Residue replacements in a nanobody designed against Immunity protein 53

The target is Immunity protein 53 from Bacillota, possibly a single domain of it: MSLVKWLAGWYKKNCNDNCEHCYGVKITTVDNPGWSIKIDLTGTGFEQKTFETVYLDRSDNNWIRCLVNDNIFKGFGGPENLEEILEIFKEWVTDLSKKEEFKSPCSKYEF

The starting nanobody, numbered sequentially rather than by an antibody scheme, is: QVQLVESGGRLVQTGGSLRLSCAASGDTNRIYAVGWFRQAPGKEREFVAAIPWSLDSTYYADSVAGRFTISRDNAKNTVALQMNSLKPEDTAIYYCAAVSYGSSTGKYDYWGQGTQVTVSS

Here is the predicted structure of the unmutated complex.
């Protein structure tokens, strides 16, 4: 399934079923040059899911920064990185096993 | 801590092919991406190719696009770089590098020792 078709399906499910104020998905370009992707997580059930940042420079046209704050997934990248941003988001929302890997180790016994 | 060990560098003729391998060990569950970099004598280290650990995307420098292919085997914790149509300009020390989720540096955090590739004319 293409990333575009997948994203459309994710939006449809999350905005039709549980979102009262879904601001949706915004994909824009930025000056240096590159992409900005903002996906509103409000009402989707992903507000409490831990996201570890991705921050990496490879070259002038190939860099990525993804984070979640204020209930918004925010992905930025170079001109070559639009699909990488979308793949990071897809992997995060579909991979329940990584949620368990990010559980806090602070509890000695977890019971 | 992640350890990276490159192998496969050797002398080859112009037009030849070579496959490099990078073995990752240690805390590999948190790796976001692995990349290959190279450094020729007297030059700055440059990006060659990268592959995120669990994504479908691959990335190449313009100078190697169409000639080099990066791939991964997550079961073996290895990344390979298939290098075809080699040119003398590809002569360099090739480094494997990895970055983990949550890194704040913007750089690859772990580096191998490098493997020498020499392409004779």
């Amino acid at each position: 399934m293409s990333l575009v078709k997948w994203l459309a399906g994710w939006y449809k499910k999350n905005c039709n079923d549980n979102c009262e104020h879904c601001y949706g998905v915004k994909i824009t370009t930025v000056d240096n040059p590159g992409w900005s992707i903002k996906i509103d997580l409000t009402g989707t059930g992903f507000e409490q899911k831990t996201f570890e940042t991705v921050y990496l420079d490879r070259s002038d046209n190939n860099w990525i920064r993804c984070l979640v704050n204020d209930n918004i997934f925010k992905g930025f990248g170079g001109p070559e990185n639009l699909e990488e941003i979308l793949e990071i988001f897809k992997e995060w929302v579909t991979d329940l096993s990584k949620k368990e890997e990010f559980k806090s180790p602070c509890s000695k016994y977890e019971f | 801590q992640v350890q990276l060990v490159e192998s496969g560098g050797r002398l080859v003729q112009t037009g030849g092919s070579l496959r490099l391998s990078c073995a990752a060990s240690g805390d590999t569950n948190r790796i976001y991406a692995v990349g290959w970099f190279r450094q020729a004598p007297g030059k700055e280290r440059e990006f060659v190719a990268a592959i995120p650990w669990s994504l479908d995307s691959t990335y190449y420098a313009d100078s190697v696009a169409g000639r080099f292919t990066i791939s991964r085997d997550n079961a073996k914790n290895t990344v390979a770089l298939q290098m075809n149509s080699l040119k003398p300009e590809d002569t360099a020390i090739y480094y494997c590098a990895a970055v983990s989720y949550g890194s704040s540096t913007g750089k690859y955090d772990y580096w191998g020792q490098g493997t020498q590739v020499t392409v004779s004319s």

All structures and binding effects described here are computed, and none has been measured.

Round 1 changes binder arginine 30 to tryptophan and tyrosine 59 to arginine, which is predicted to weaken binding greatly. In the starting design, Arg30 forms a salt bridge with target Glu52, while Tyr59 lies against target Asn62 and Glu84 and hydrogen-bonds to the latter. The variant has no reliable pose, and either loss could be responsible.

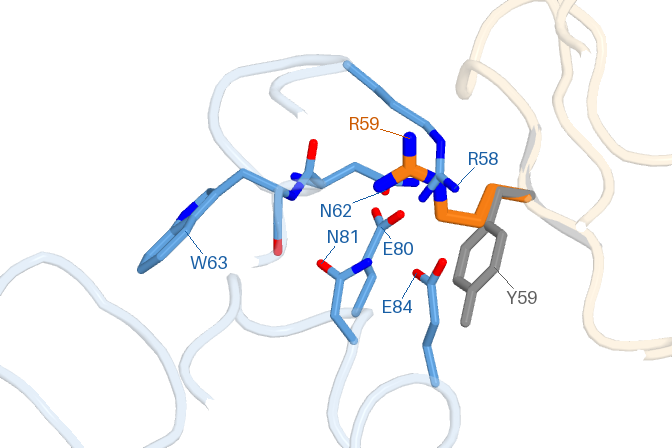
Tyrosine 59 to arginine near target Arg58, Asn62 and Glu84, with the old side chain gray, the new one orange and target residues blue. Only one of the repeated predictions is pictured each time, with dashes for its possible hydrogen bonds; the text counts only contacts that most of the models share.

Round 2 changes glycine 106 to arginine in the binder's CDR3 and is predicted to strengthen binding. Arg106 keeps the backbone hydrogen bond to target Asp57 and adds packing against it, while binder Tyr32 gains contact with target Leu56. These gains apparently outweigh the like charge of nearby target Arg65. This variant becomes the running best.

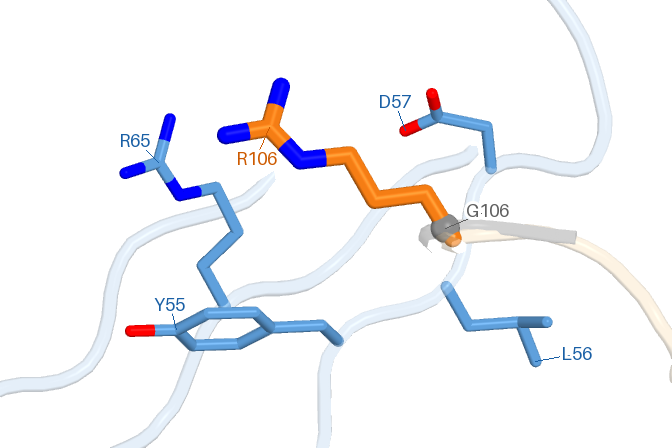
Glycine 106 to arginine near target Tyr55, Asp57 and Arg65.

Round 3 changes aspartate 56 to glutamate and tyrosine 59 to phenylalanine in CDR2, and is predicted to stabilize the complex. Glu56 retains a backbone hydrogen bond to target Glu87 without the close approach of negative charges seen with aspartate. Phe59 gives up a hydrogen bond to target Glu84 but packs more broadly, against target Arg58, Asn62, Glu80 and Glu84. Either may contribute, and both are carried forward.

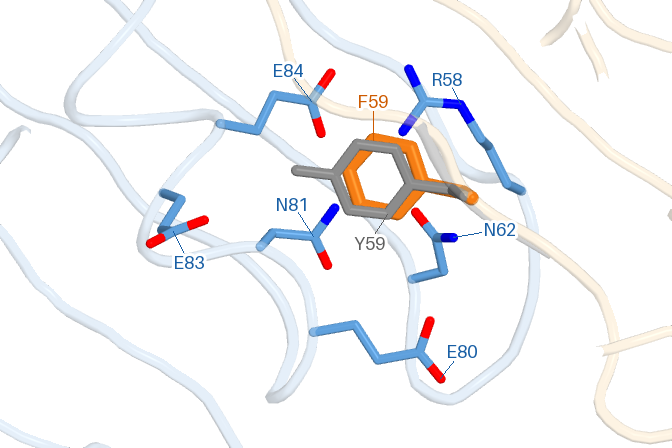
Tyrosine 59 to phenylalanine among target Arg58, Asn62, Glu80 and Glu84.

In round 4, binder arginine 106 to isoleucine with tyrosine 108 to methionine is expected to hurt badly. No dependable pose emerges. Tyr108 normally rests on target Leu56 and Arg58 and hydrogen-bonds to Arg58, a role methionine cannot fully copy, although the loss of Arg106 may also matter.

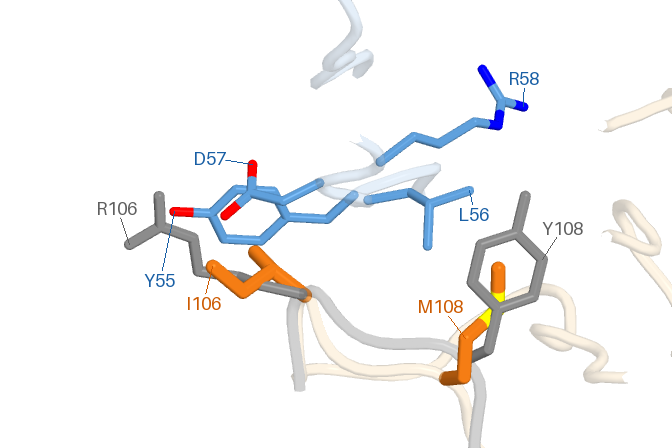
Arginine 106 to isoleucine and tyrosine 108 to methionine near target Leu56, Asp57 and Arg58.

Round 5 reverts binder phenylalanine 59 to tyrosine and arginine 106 to glycine, and is predicted to weaken binding. Gly106 preserves the backbone bond to target Asp57, but Tyr59 lacks phenylalanine's contacts with target Arg58 and Glu80. Glu56 alone thus seems unable to supply the earlier gains.

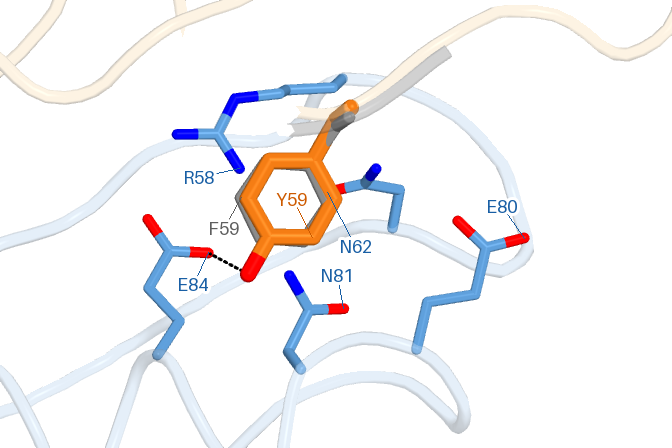
Phenylalanine 59 to tyrosine near target Arg58, Asn62, Glu80 and Glu84.

Round 6, serine 104 to asparagine in CDR3, leaves predicted binding essentially unchanged. Serine only grazes target Tyr55 and asparagine makes no lasting contact, so little is at stake. Ser104 stays.

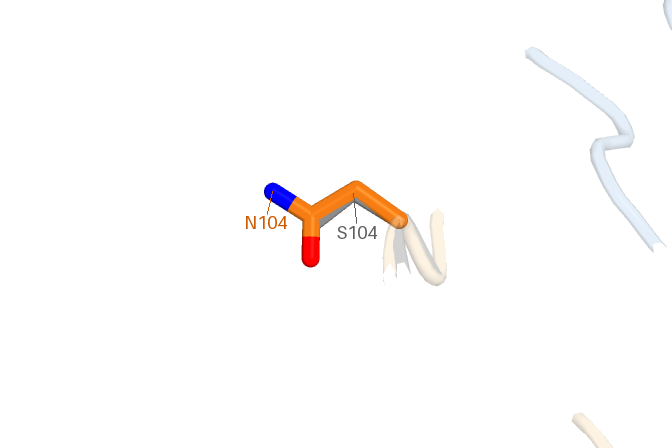
Serine 104 to asparagine, with no target residue close enough to be drawn.

Round 7 changes binder glutamate 56 to arginine and phenylalanine 59 to leucine, and is predicted to destabilize the complex severely. Arginine might seem suited to target Glu87, but the existing bond there uses the backbone, and leucine lacks the flat ring that lies against target Arg58 and Asn62. Without a credible pose, the cause remains uncertain.

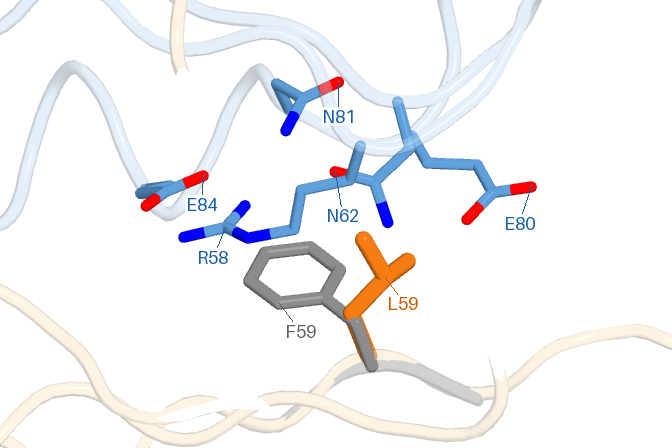
Phenylalanine 59 to leucine near target Arg58, Asn62 and Glu84.

Round 8 pairs binder phenylalanine 59 to threonine with arginine 106 to leucine, and a large weakening of binding is predicted. The pose is again unresolved. Threonine is probably too short to cover the ring's patch, and leucine offers no charge to complement target Asp57.

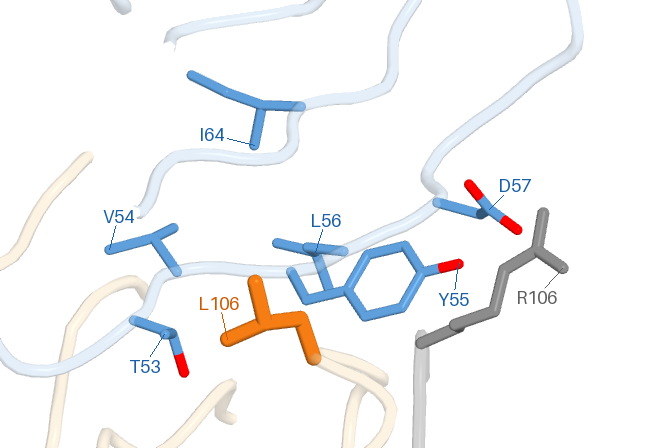
Arginine 106 to leucine near target Tyr55, Leu56 and Asp57.

In round 9, tyrosine 32 to phenylalanine in CDR1, together with binder arginine 106 to isoleucine, is expected to hurt substantially. Tyr32 packs against target Val54 and Ile88 and hydrogen-bonds to target Glu84, which phenylalanine's ring cannot do. No trustworthy pose results, but the same was true with Ile106 in round 4, so the missing hydroxyl cannot be singled out.

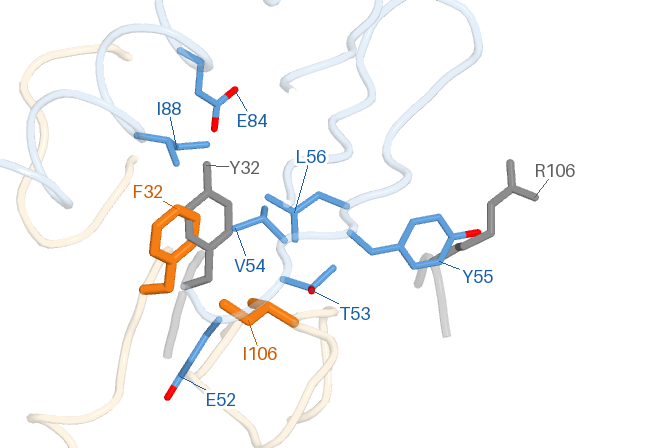
Tyrosine 32 to phenylalanine and arginine 106 to isoleucine near target Val54, Glu84 and Ile88.

Round 10 changes leucine 55 to isoleucine in CDR2 and is predicted to weaken binding. Isoleucine keeps the contacts with Glu87 and Glu91 on the target helix and adds Glu84. However, binder Ser57 loses its hydrogen bonds to target Glu87, and binder Phe59 loses contact with target Glu80. Branching closer to the backbone plausibly shifts the loop.

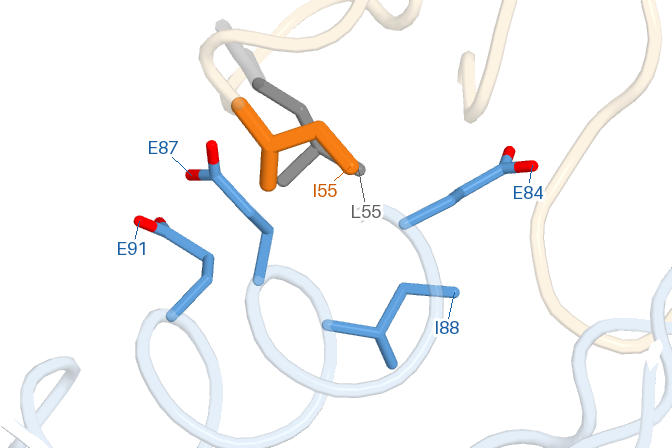
Leucine 55 to isoleucine against target Glu84, Glu87 and Glu91.

Round 11 changes binder alanine 33 to aspartate and serine 104 to glutamate, and is predicted to strengthen binding. Where alanine scarcely reaches target Arg58, Asp33 in CDR1 forms a salt bridge with it and packs against target Leu56. Glu104, like serine, only brushes target Tyr55. The salt bridge is the likelier explanation, though it is not tested alone. Both replacements enter the running best.

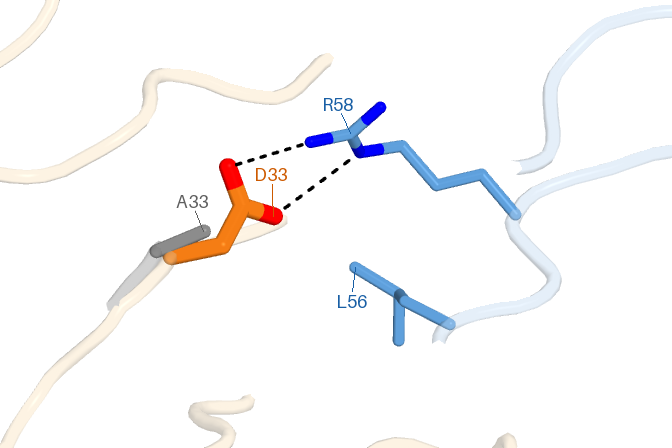
Alanine 33 to aspartate beside target Leu56 and Arg58.

Round 12, binder glutamate 56 to serine with serine 103 to methionine, is predicted to destabilize the complex greatly. No convincing pose is found. The old contacts do not explain this, since Glu56 bonds to target Glu87 through the backbone and Ser103 only skims target Thr53 and Tyr55.

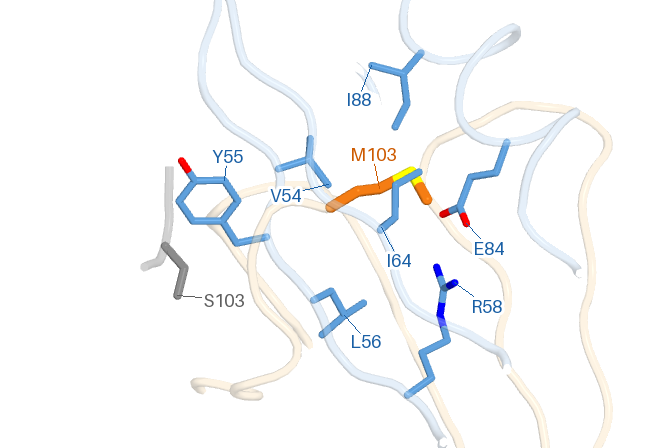
Serine 103 to methionine, with target Val54, Tyr55 and Leu56 among the residues drawn.

Round 13 combines binder proline 52 to aspartate with phenylalanine 59 to leucine and is expected to hurt severely. Pro52 makes only marginal contact with target Arg58 and Glu84, but may help shape CDR2, and aspartate could repel Glu84. The ring at position 59 is also lost, and the uncertain pose leaves these possibilities open.

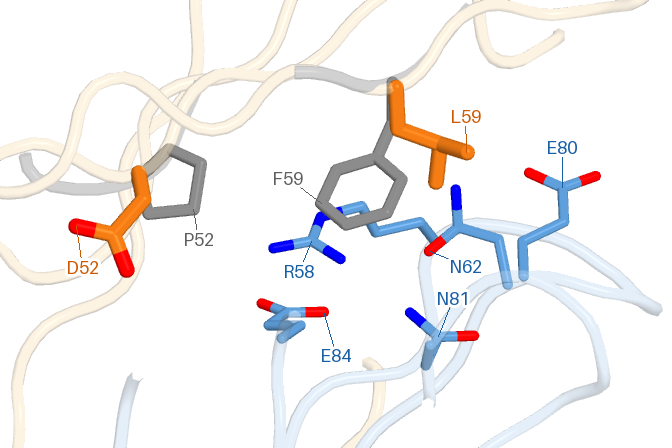
Proline 52 to aspartate and phenylalanine 59 to leucine near target Arg58, Asn62 and Glu84.

In round 14, binder serine 54 to tyrosine with arginine 106 to methionine is predicted to weaken binding markedly. Position 54 stays at the fringe of target Glu91. Met106 packs against target Val54 and Tyr55, and its backbone bond moves from target Asp57 to Tyr55. Binder Thr105 gains contact with target Tyr55, but binder Tyr101 leaves target Val54 and binder Gly102 loses its backbone bond to target Thr53. CDR3 appears to slip along the target strand.

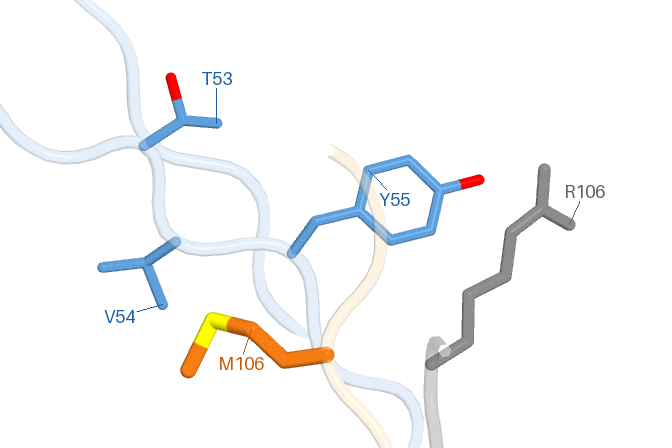
Arginine 106 to methionine near target Thr53, Val54 and Tyr55.

Round 15 changes binder tyrosine 32 to valine and phenylalanine 59 to asparagine, and is predicted to destabilize the complex heavily. The pose cannot be assigned with confidence. Both rings that contact target Glu84 are removed, and the smaller side chains probably cannot replace their packing.

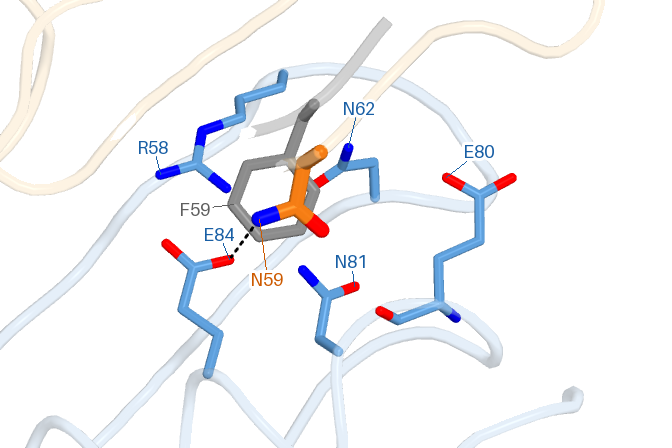
Phenylalanine 59 to asparagine near target Arg58, Asn62 and Glu84.

Round 16, binder glutamate 104 to tyrosine, is expected neither to help nor to hurt appreciably. The ring turns a glancing contact with target Tyr55 into packing, but this seems to add little. Glu104 is retained.

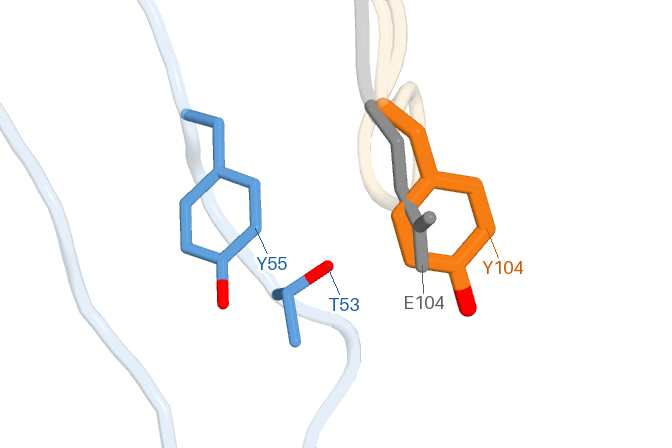
Glutamate 104 to tyrosine near target Thr53 and Tyr55.

Round 17 changes binder alanine 50 to serine and arginine 106 to tyrosine, with little change in predicted binding. Ser50 exchanges packing against target Arg58 for a hydrogen bond to it. Tyr106 packs against target Tyr55 and Arg65 instead of Asp57, while keeping the backbone bond to Asp57. The exchanges may be neutral or may cancel, and neither is kept.

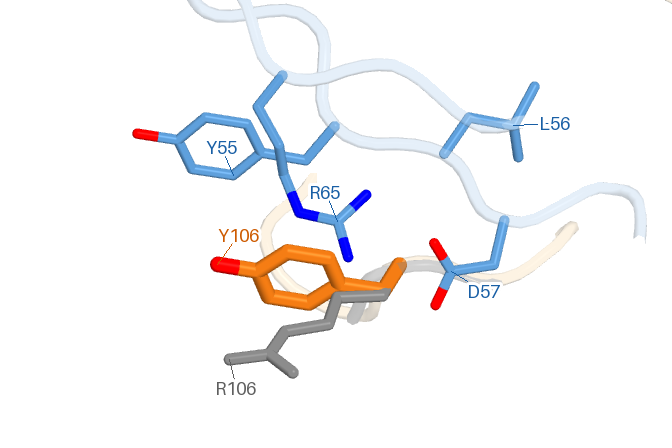
Arginine 106 to tyrosine among target Tyr55, Asp57 and Arg65.

Round 18 changes binder aspartate 33 to glutamate and phenylalanine 59 to tyrosine, and is predicted to weaken binding greatly. Glu33 keeps the salt bridge to target Arg58 but leaves target Leu56 and approaches the like charge of target Glu84. Tyr59 gains a hydrogen bond to target Glu84 but loses target Asn62. Binder Ala50 and Tyr108 also lose their contacts with target Arg58, suggesting that the slightly larger side chains disturb its surroundings.

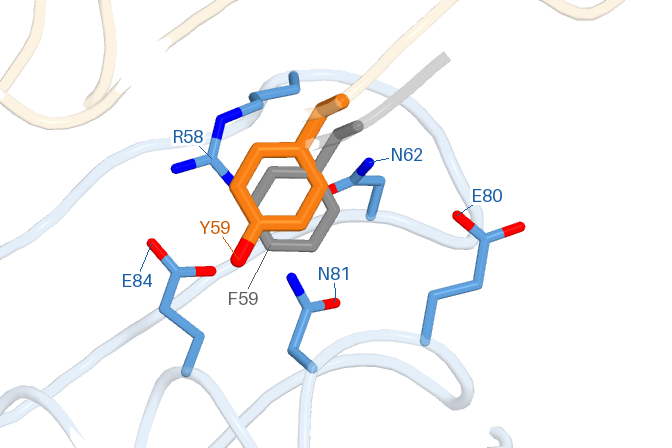
Phenylalanine 59 to tyrosine beside target Arg58, Asn62 and Glu84.

The overall best is the round 11 design, predicted to bind far more strongly than the start, with a confidently modelled interface. It carries Asp33, Glu56, Phe59, Glu104 and Arg106: QVQLVESGGRLVQTGGSLRLSCAASGDTNRIYDVGWFRQAPGKEREFVAAIPWSLESTFYADSVAGRFTISRDNAKNTVALQMNSLKPEDTAIYYCAAVSYGSETRKYDYWGQGTQVTVSS

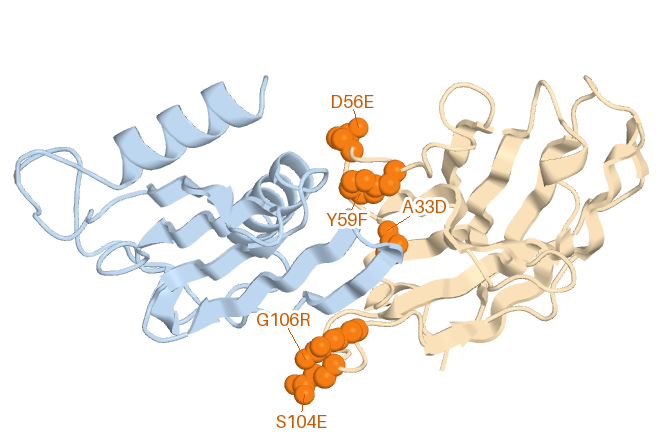
The final complex, with the target pale blue, the binder pale orange and side chains that differ from the start as orange spheres.

The predictions favor a binder that surrounds target Arg58 with a short acidic side chain at position 33, phenylalanine at 59 and tyrosine at 108, supported by Phe47 and Ala50. Along the target strand, they favor backbone bonds from binder Gly102 to target Thr53 and from binder position 106 to target Asp57. Arginine suits position 106, and tyrosine is tolerated alongside Ser50. Binder Tyr32, Val99 and Tyr101 cover the hydrophobic patch of target Val54, Leu56 and Ile88, and binder Arg30 pairs with target Glu52. At the acidic target helix, binder Leu55 supplies packing, while Glu56 and Ser57 hydrogen-bond to target Glu87. Binder position 104 tolerates varied side chains.

The predictions disfavor isoleucine at binder position 55 and, on the evidence of paired replacements only, a longer acid at 33, nonaromatic residues at 59, aliphatic residues at 106 and loss of the tyrosines at 32 or 108.